# A nanobody against the helical face of a DUF3253 protein

A methionine sits partway along the first helix of the DUF3253 domain-containing protein from Methylovirgula sp. 4M-Z18, with small hydrophobic residues and aspartates for neighbors. That protein was the target for a 126-residue nanobody.

Target sequence: MDDILIAMCADVGAEKTIDPIAAAKAAGEARGGDELAWRSLLTEVRQTAVGLARQGKLVIYRKGKPADPDDFRGVYRIGLPRSE

Starting nanobody: QVQLVESGGGSVQAGGSLRLSCAASGNLSSFPLVGWFRQAPGKEREGVAALLIRQGSTYYADSVKGRFTVSLDNAKNTVYLQMNSLKPEDTALYYCAAHARSPGGSIDTYGVKFYWGQGTQVTVSA

Structure prediction before any mutation:
């Protein structure tokens, strides 16, 4: 899961972000699941994104701004760290 | 489209080595991720080793770190998996995979697709 999220974020570049649903769909395919397998993976995607954000490897974004990986709710996106 | 063909699988005793090859019909260096996955009987398919092409970074499953090495030969359009110090638990069907956006899709909407080979069997005897 870590490798998939990082690869997807790197593919779009630091100027863009990815949808957690897209990450879940990629993980479902990698695990050999059907087209609906991603629905059960959304929690794991969130947990993985939070873990990577805590390590400084990725950033959780809400409404285009970095969010606290330990305290956020609602719709989010995942991306690379930008210059800070 | 890309077609992937694995080779180099076989049977080996524990402690032995094998080198898997994955020849591609398309340009592997254009993909964000190229790597190796494996599936043992009764288990989910798992990532073994990955090469993030644009970053030059490698990723390994914890169970294979220090024993396996992934590499890419751009001139031959081939990705390799060097497997050393093999253990019986490494027994699996090994797949080469390339990870890219699907035609007409984007990462924002579900545009990611894996291209898979047919797999090559690796069997490690105690």
């Amino acid at each position: 899961m870590d490798d998939i999220l990082i690869a997807m974020c790197a593919d779009v570049g630091a100027e863009k972000t990815i949808d957690p649903i897209a990450a879940a769909k990629a993980a479902g395919e990698a695990r050999g699941g059907d087209e609906l397998a991603w629905r059960s993976l959304l929690t794991e995607v969130r947990q993985t994104a939070v873990g990577l954000a805590r390590q400084g490897k990725l950033v959780i974004y809400r409404k285009g701004k970095p969010a606290d990986p330990d305290d956020f709710r609602g719709v989010y996106r995942i991306g690379l760290p930008r210059s800070e | 489209q890309v077609q992937l063909v694995e080779s180099g699988g076989g049977s080996v005793q524990a402690g032995g080595s094998l080198r898997l090859s994955c020849a591609a019909s398309g340009n592997l260096s254009s993909f964000p991720l190229v790597g190796w996955f494996r599936q043992a009987p009764g288990k989910e398919r798992e990532g073994v080793a990955a090469l993030l092409i644009r970053q030059g970074s490698t990723y390994y499953a914890d169970s294979v770190k220090g024993r396996f090495t992934v590499s890419l030969d751009n001139a031959k359009n081939t990705v390799y998996l060097q497997m050393n110090s093999l253990k019986p638990e490494d027994t699996a069907l090994y797949y080469c995979a390339a990870h890219a956006r699907s035609p007409g899709g984007s990462i924002d909407t579900y545009g990611v697709k894996f291209y898979w080979g047919q797999g090559t069997q690796v069997t490690v005897s105690a």

All structures and binding effects here were computed rather than measured, and the predictions may be mistaken. Numbering runs sequentially along each chain instead of following an antibody scheme. Each variant was made from the best design so far, called the parent, and every substitution was on the nanobody.

## CDR3 and the target's helices

K113→H, in CDR3, lowered predicted binding relative to the starting design. It replaced a long, positive side chain with a mostly neutral ring. Neither design settled into a reliable pose, so no contact could explain the drop.

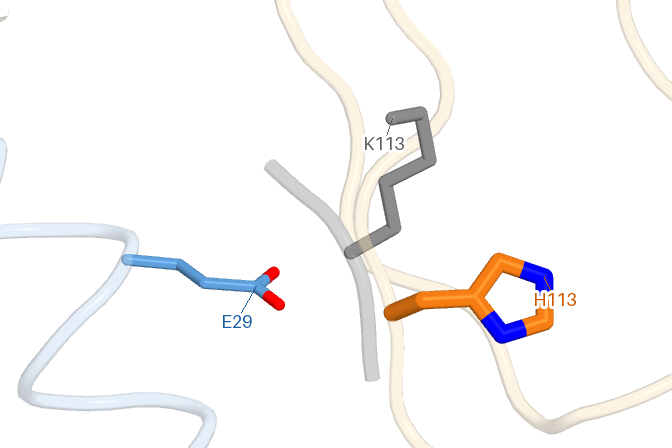
K113→H near target E29, with the old side chain in gray, the new one in orange and target residues in blue. Here and below, any dashes link polar atoms that lie close in one sampled model; a bond that most other predictions lack is treated as absent in the text.

For the V112→I variant, the modelled interface bound about as well as before. The extra carbon left the nanobody's placement unresolved, and the starting design remained the parent.

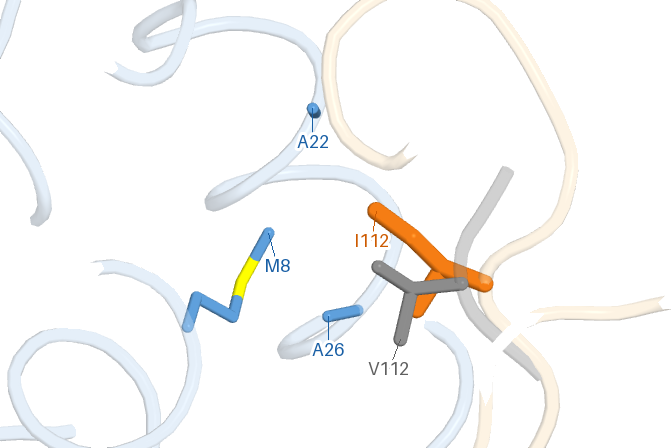
V112→I with target M8, A22 and A26.

By the model's reckoning, the H99→L variant was a far stronger binder than the parent. The nanobody now had a well-defined pose, in which CDR3's L99 only grazed target A7 and M8. Leucine plausibly suited that nonpolar patch better than histidine, although so light a contact could hardly explain the whole gain. This variant became the parent.

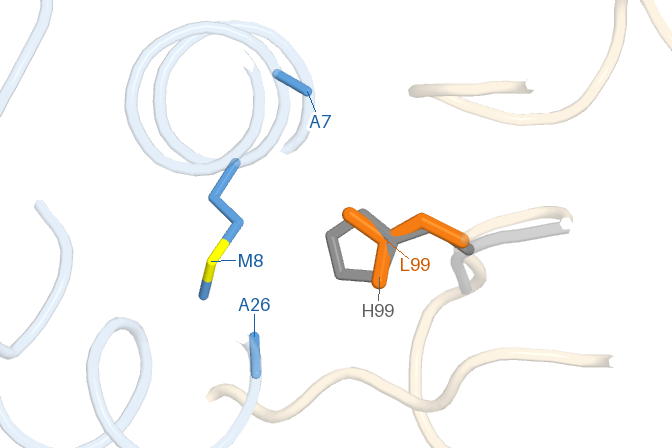
H99→L with target A7, M8 and A26.

My guess from the modelling was that I53→W/V112→F strengthened binding. Position 53, in CDR2, had no stable contact either way. V112 had touched only target M8, whereas F112 spread across M8, D11 and V12. The nanobody's Y110 gave up M8 and D11, including a hydrogen bond to the latter, for target K16. Its R101 reached target V12, and its W116 gained a hydrogen bond to target E29. Broader coverage by the phenyl ring was a likely contributor, but the substitutions were not tested separately. Both were carried forward.

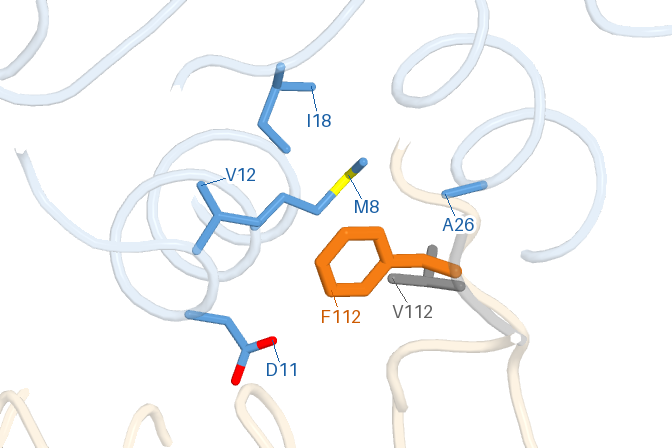
V112→F with target M8, D11, V12, I18 and A26.

For the F114→V variant, predicted affinity fell sharply. The nanobody's F114 had rested against target I4, A26, E29 and A30, spanning two helices while its backbone hydrogen-bonded to E29. With valine there was no reliable pose, which suggested that the short side chain could not fill the space between them.

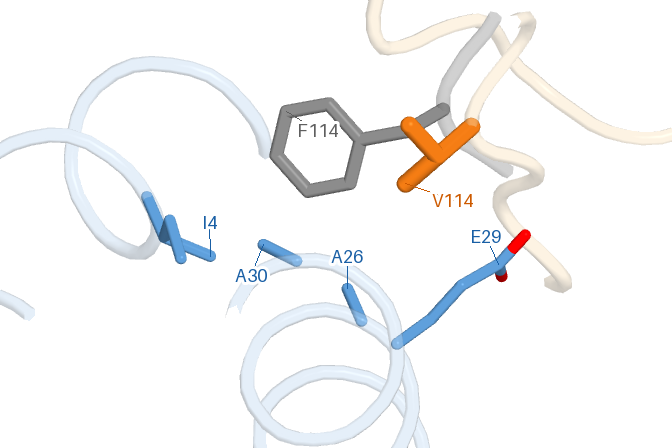
F114→V with target I4, A26, E29 and A30.

With F31→Y/I107→G/G111→E in place, computed binding rose. Positions 31 and 107 made no lasting target contact before or after. E111 brushed target A22 and K25, which glycine had not reached, and a nearby lysine could favor its negative charge. The nanobody's Q55 picked up target A10, while its R101 left V12. These modest shifts did not single out a cause, and all three substitutions passed into the new parent.

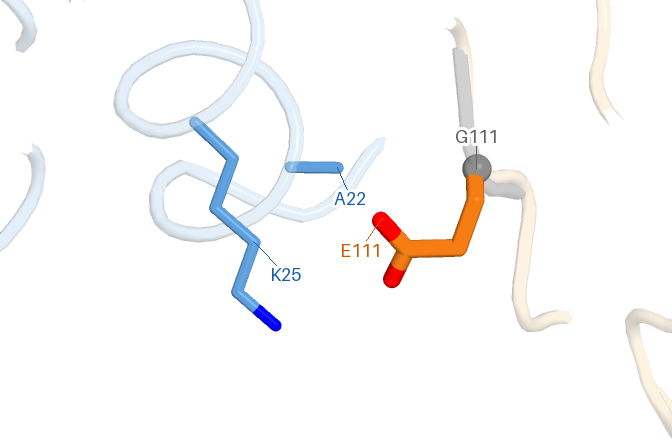
G111→E with target A22 and K25.

## Along the first helix

R54→D/Y59→H, both in CDR2, sent predicted binding far below the parent's. R54 had formed a salt bridge with target D11, but D54 only leaned on A10. H59 hydrogen-bonded to target D3 yet lost the tyrosine's contact with I6, and neighboring CDR2 contacts shifted too. Putting a negative charge beside an acidic helix probably hurt, though the histidine may have shared the blame.

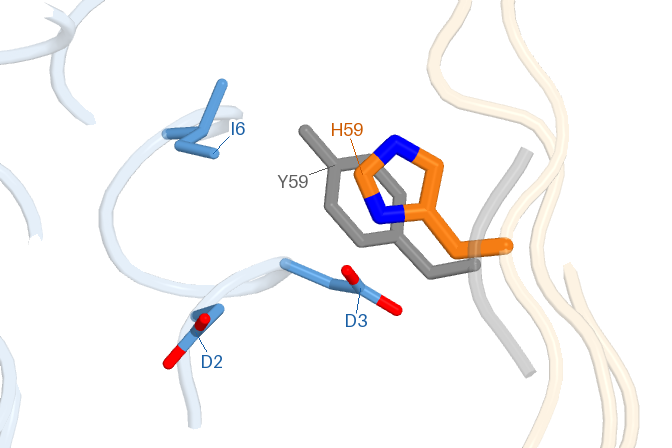
Y59→H with target D2, D3 and I6.

For the D108→P/F112→L variant, the interface was predicted to bind much worse. The backbone hydrogen bond from position 108 to target R77 disappeared, and L112 kept target M8 and D11 but fell short of V12. The nanobody also lost R54's salt bridge, Q55's contact with A10 and Y110's with K16. Either a stiffer loop or a smaller side chain could have disturbed the fit.

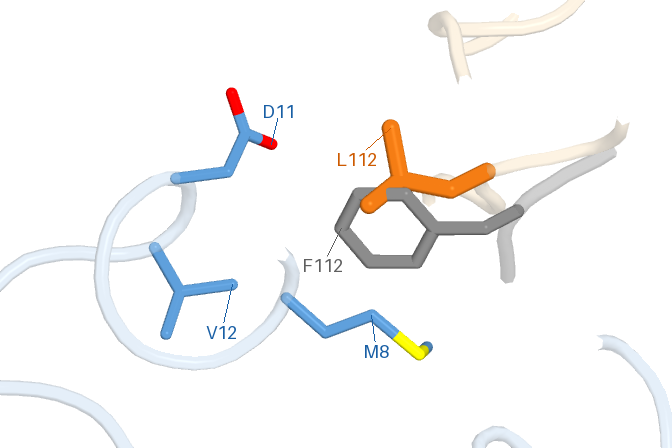
F112→L with target M8, D11 and V12.

The model rated P32→K/Y59→F a far weaker binder than the parent. P32, in CDR1, had sat against target A7 and D11, whereas lysine scarcely reached D11 despite its opposite charge. F59 kept target D3 and I6 and added D2. The R54 salt bridge went, as did Q55's contact and a backbone hydrogen bond between framework R45 and target R31. Compact proline may have fitted the helix better, but the missing tyrosine hydroxyl could also have mattered.

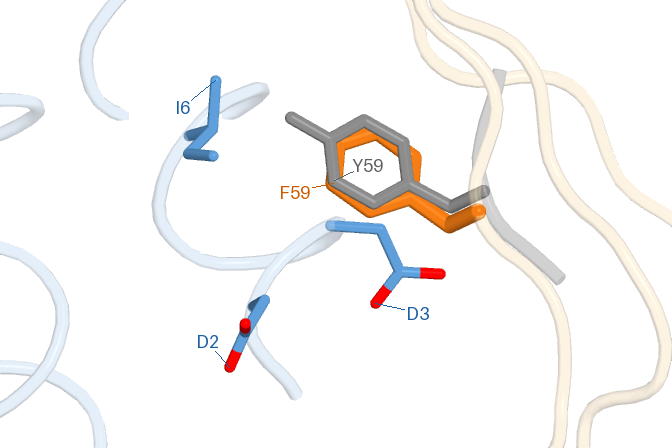
Y59→F with target D2, D3 and I6.

## The CDR3 aromatics and the edge by target R77

My reading of the prediction was that Y110→F/F112→L/F114→T greatly weakened binding. In the parent, these three rings covered target V12 and K16, the patch around M8, and I4, E29 and A30, respectively. The variant had no dependable pose. Shrinking two rings probably removed too much hydrophobic surface, although no one substitution could be held responsible.

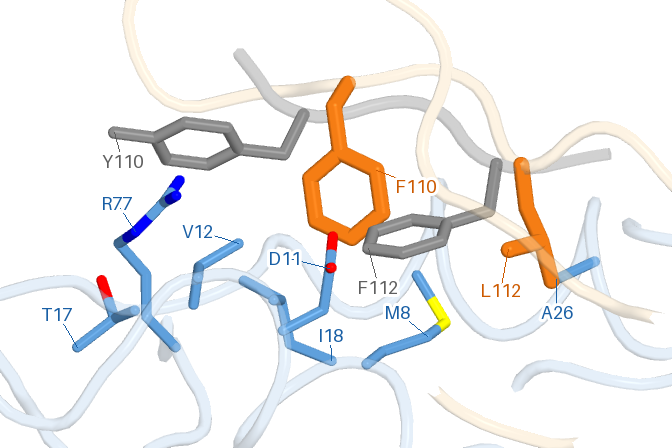
Y110→F and F112→L with target M8, D11, V12, I18 and R77 among the residues shown.

For Y59→K/D108→S/F114→Y, expected affinity fell relative to the parent. K59 made a salt bridge with target D2, but lost I6 and came close to the like charge of target K57. S108 preserved the backbone bond to R77. Y114 retained target E29 and A30 but not I4, perhaps because its hydroxyl fitted poorly there. The new salt bridge apparently did not make up for the other changes.

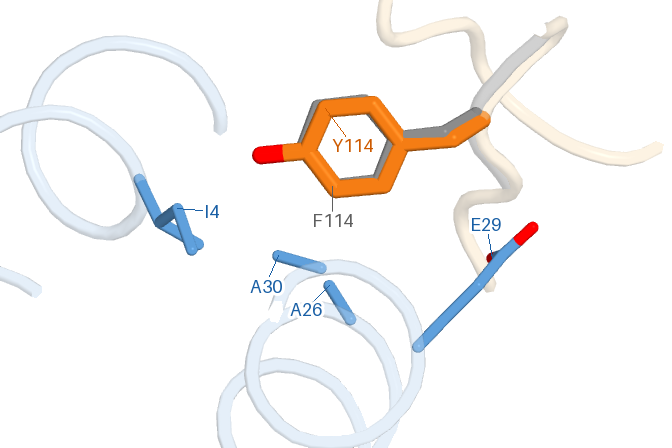
F114→Y with target I4, A26, E29 and A30.

With D108→E/E111→F in place, predicted binding stayed about level. E108 kept the backbone bond to target R77, F111 only skimmed target K25, and the nanobody's Y110 added target I18. Trading a charge for a ring at 111 with so little effect suggested that its charge was not essential. The parent was retained.

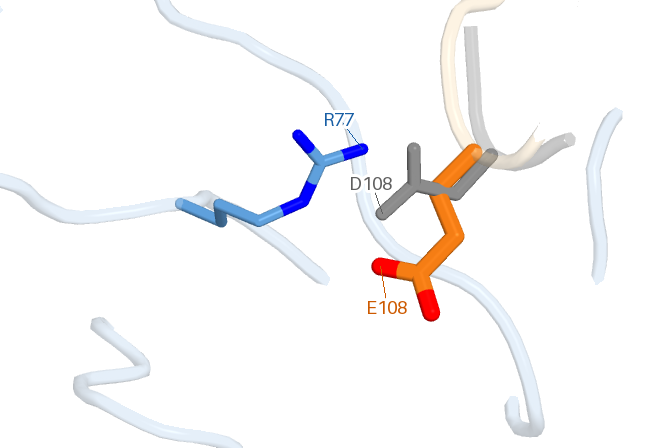
D108→E with target R77.

D108→P on its own left modelled binding essentially flat, and was not carried forward. The bond to target R77 survived, presumably through the backbone carbonyl, since proline has no amide hydrogen. Only Q55's contact with target A10 was lost. This pointed to F112→L as the likelier cause of the earlier D108→P/F112→L drop, whether alone or in combination with the proline.

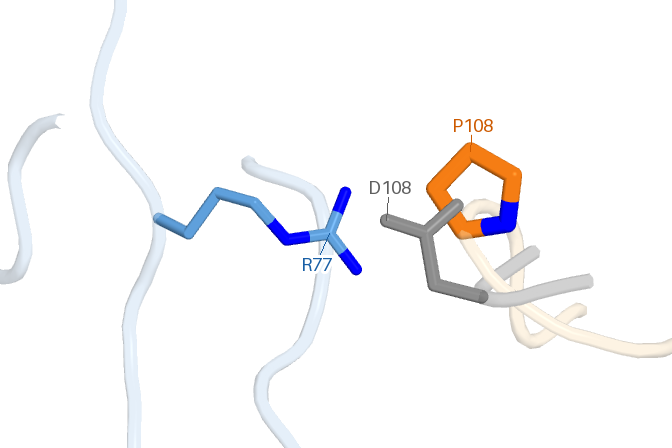
D108→P with target R77.

## Around target A7, D11 and E29

The L52→F/L99→V interface was computed to bind much worse than the parent's. L52, in CDR2, had lain against target I6 and A7, while F52 exchanged I6 for D3. V99 lost leucine's light touch on A7 and M8. In CDR1, P32 came away from target A7, and L33 from D3 and I4. Adding bulk in one place and removing it in another may have unseated the loops from the helix.

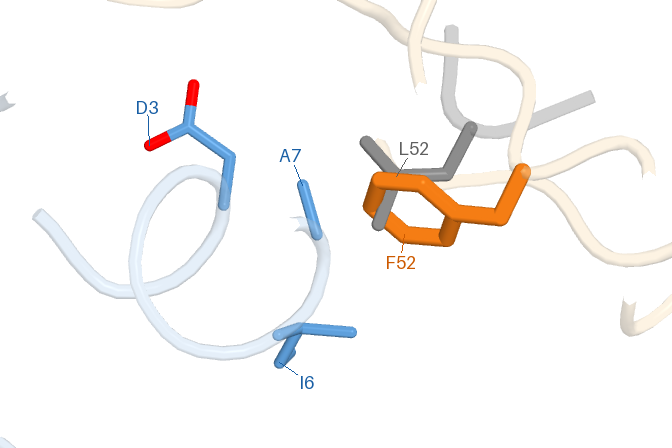
L52→F with target D3, I6 and A7.

According to the model, Y110→E/E111→P/F114→I was a much weaker binder. E110 lost the tyrosine's hold on target V12 and K16, and P111 made no stable contact. I114 kept E29 and A30 but missed I4. The nanobody's W116 lost its hydrogen bond to E29, and its R101 approached the similarly charged target K16. Removing two aromatic surfaces was a plausible cause, though proline may also have reshaped the loop.

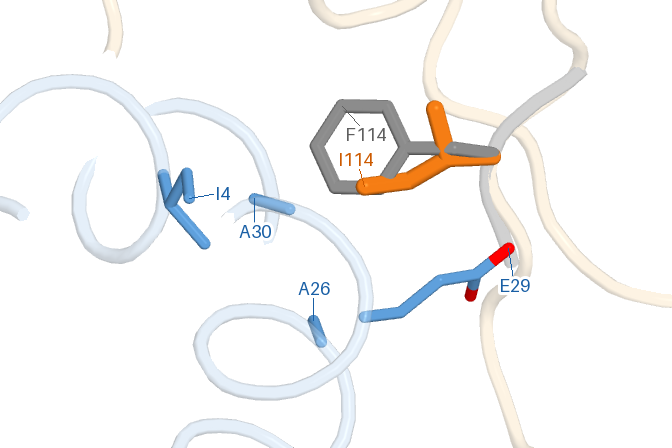
F114→I with target I4, A26, E29 and A30.

My expectation from the calculation was that P32→N/R54→N weakened binding substantially. N32 kept target A7 and D11 and added a hydrogen bond to D11. N54 bonded to the backbone of target A10, but the salt bridge was gone, and the nanobody's A50 and L52 lost D3 and A7, respectively. Neutral hydrogen bonds seemed a poor replacement for the charge pair, although the proline's loss was a confounding factor.

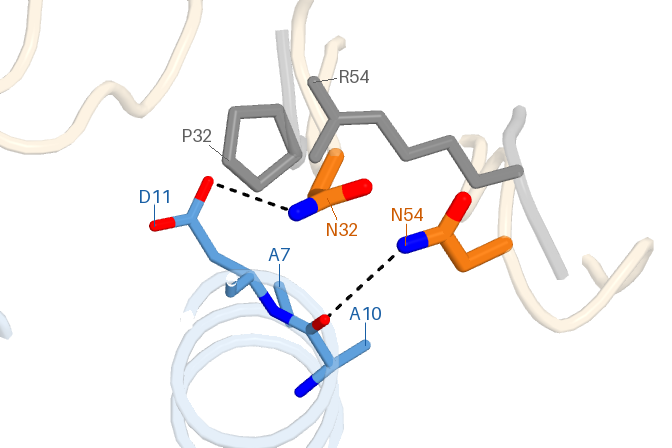
P32→N and R54→N with target A7, A10 and D11.

## What this target wants

The best design carried F31→Y/I53→W/H99→L/I107→G/G111→E/V112→F. It had a confidently modelled interface and far better predicted binding than the start.

Final nanobody: QVQLVESGGGSVQAGGSLRLSCAASGNLSSYPLVGWFRQAPGKEREGVAALLWRQGSTYYADSVKGRFTVSLDNAKNTVYLQMNSLKPEDTALYYCAALARSPGGSGDTYEFKFYWGQGTQVTVSA

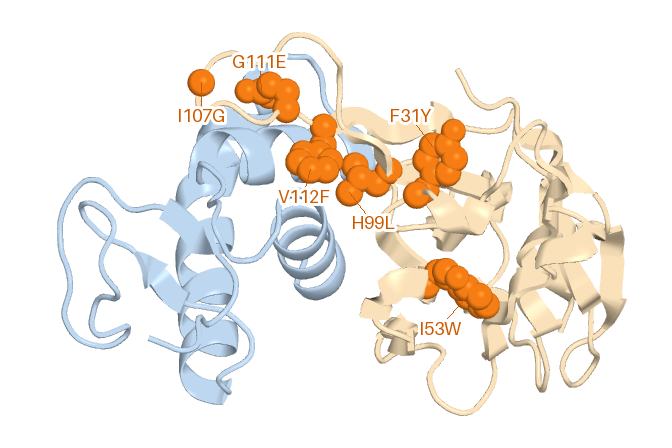
The final complex, with the target in pale blue, the nanobody in pale orange and side chains that differ from the start as orange spheres.

The predictions favored hydrophobic coverage of the target's helices. On the nanobody, that meant leucine rather than histidine at 99, phenylalanine at 112 over target M8 and V12, and phenylalanine at 114 between target I4 and A30. Y110 extended that cover to target K16, while P32, L33, L52 and Y59 lined the first helix, though these were never changed singly and L33 not at all.

The favored polar contacts were salt bridges from the nanobody's R54 and R101 to target D11, and hydrogen bonds from its framework R45 and W116 around target E29. Nanobody positions 108, which bonded through its backbone, and 111, at the rim, looked tolerant.

The predictions argued against shrinking F114 and, less directly, against shrinking F112, removing R54's charge or trading close packing for an extra polar contact. Every variant that lost F114's contact with target I4 or R54's salt bridge was predicted to bind worse.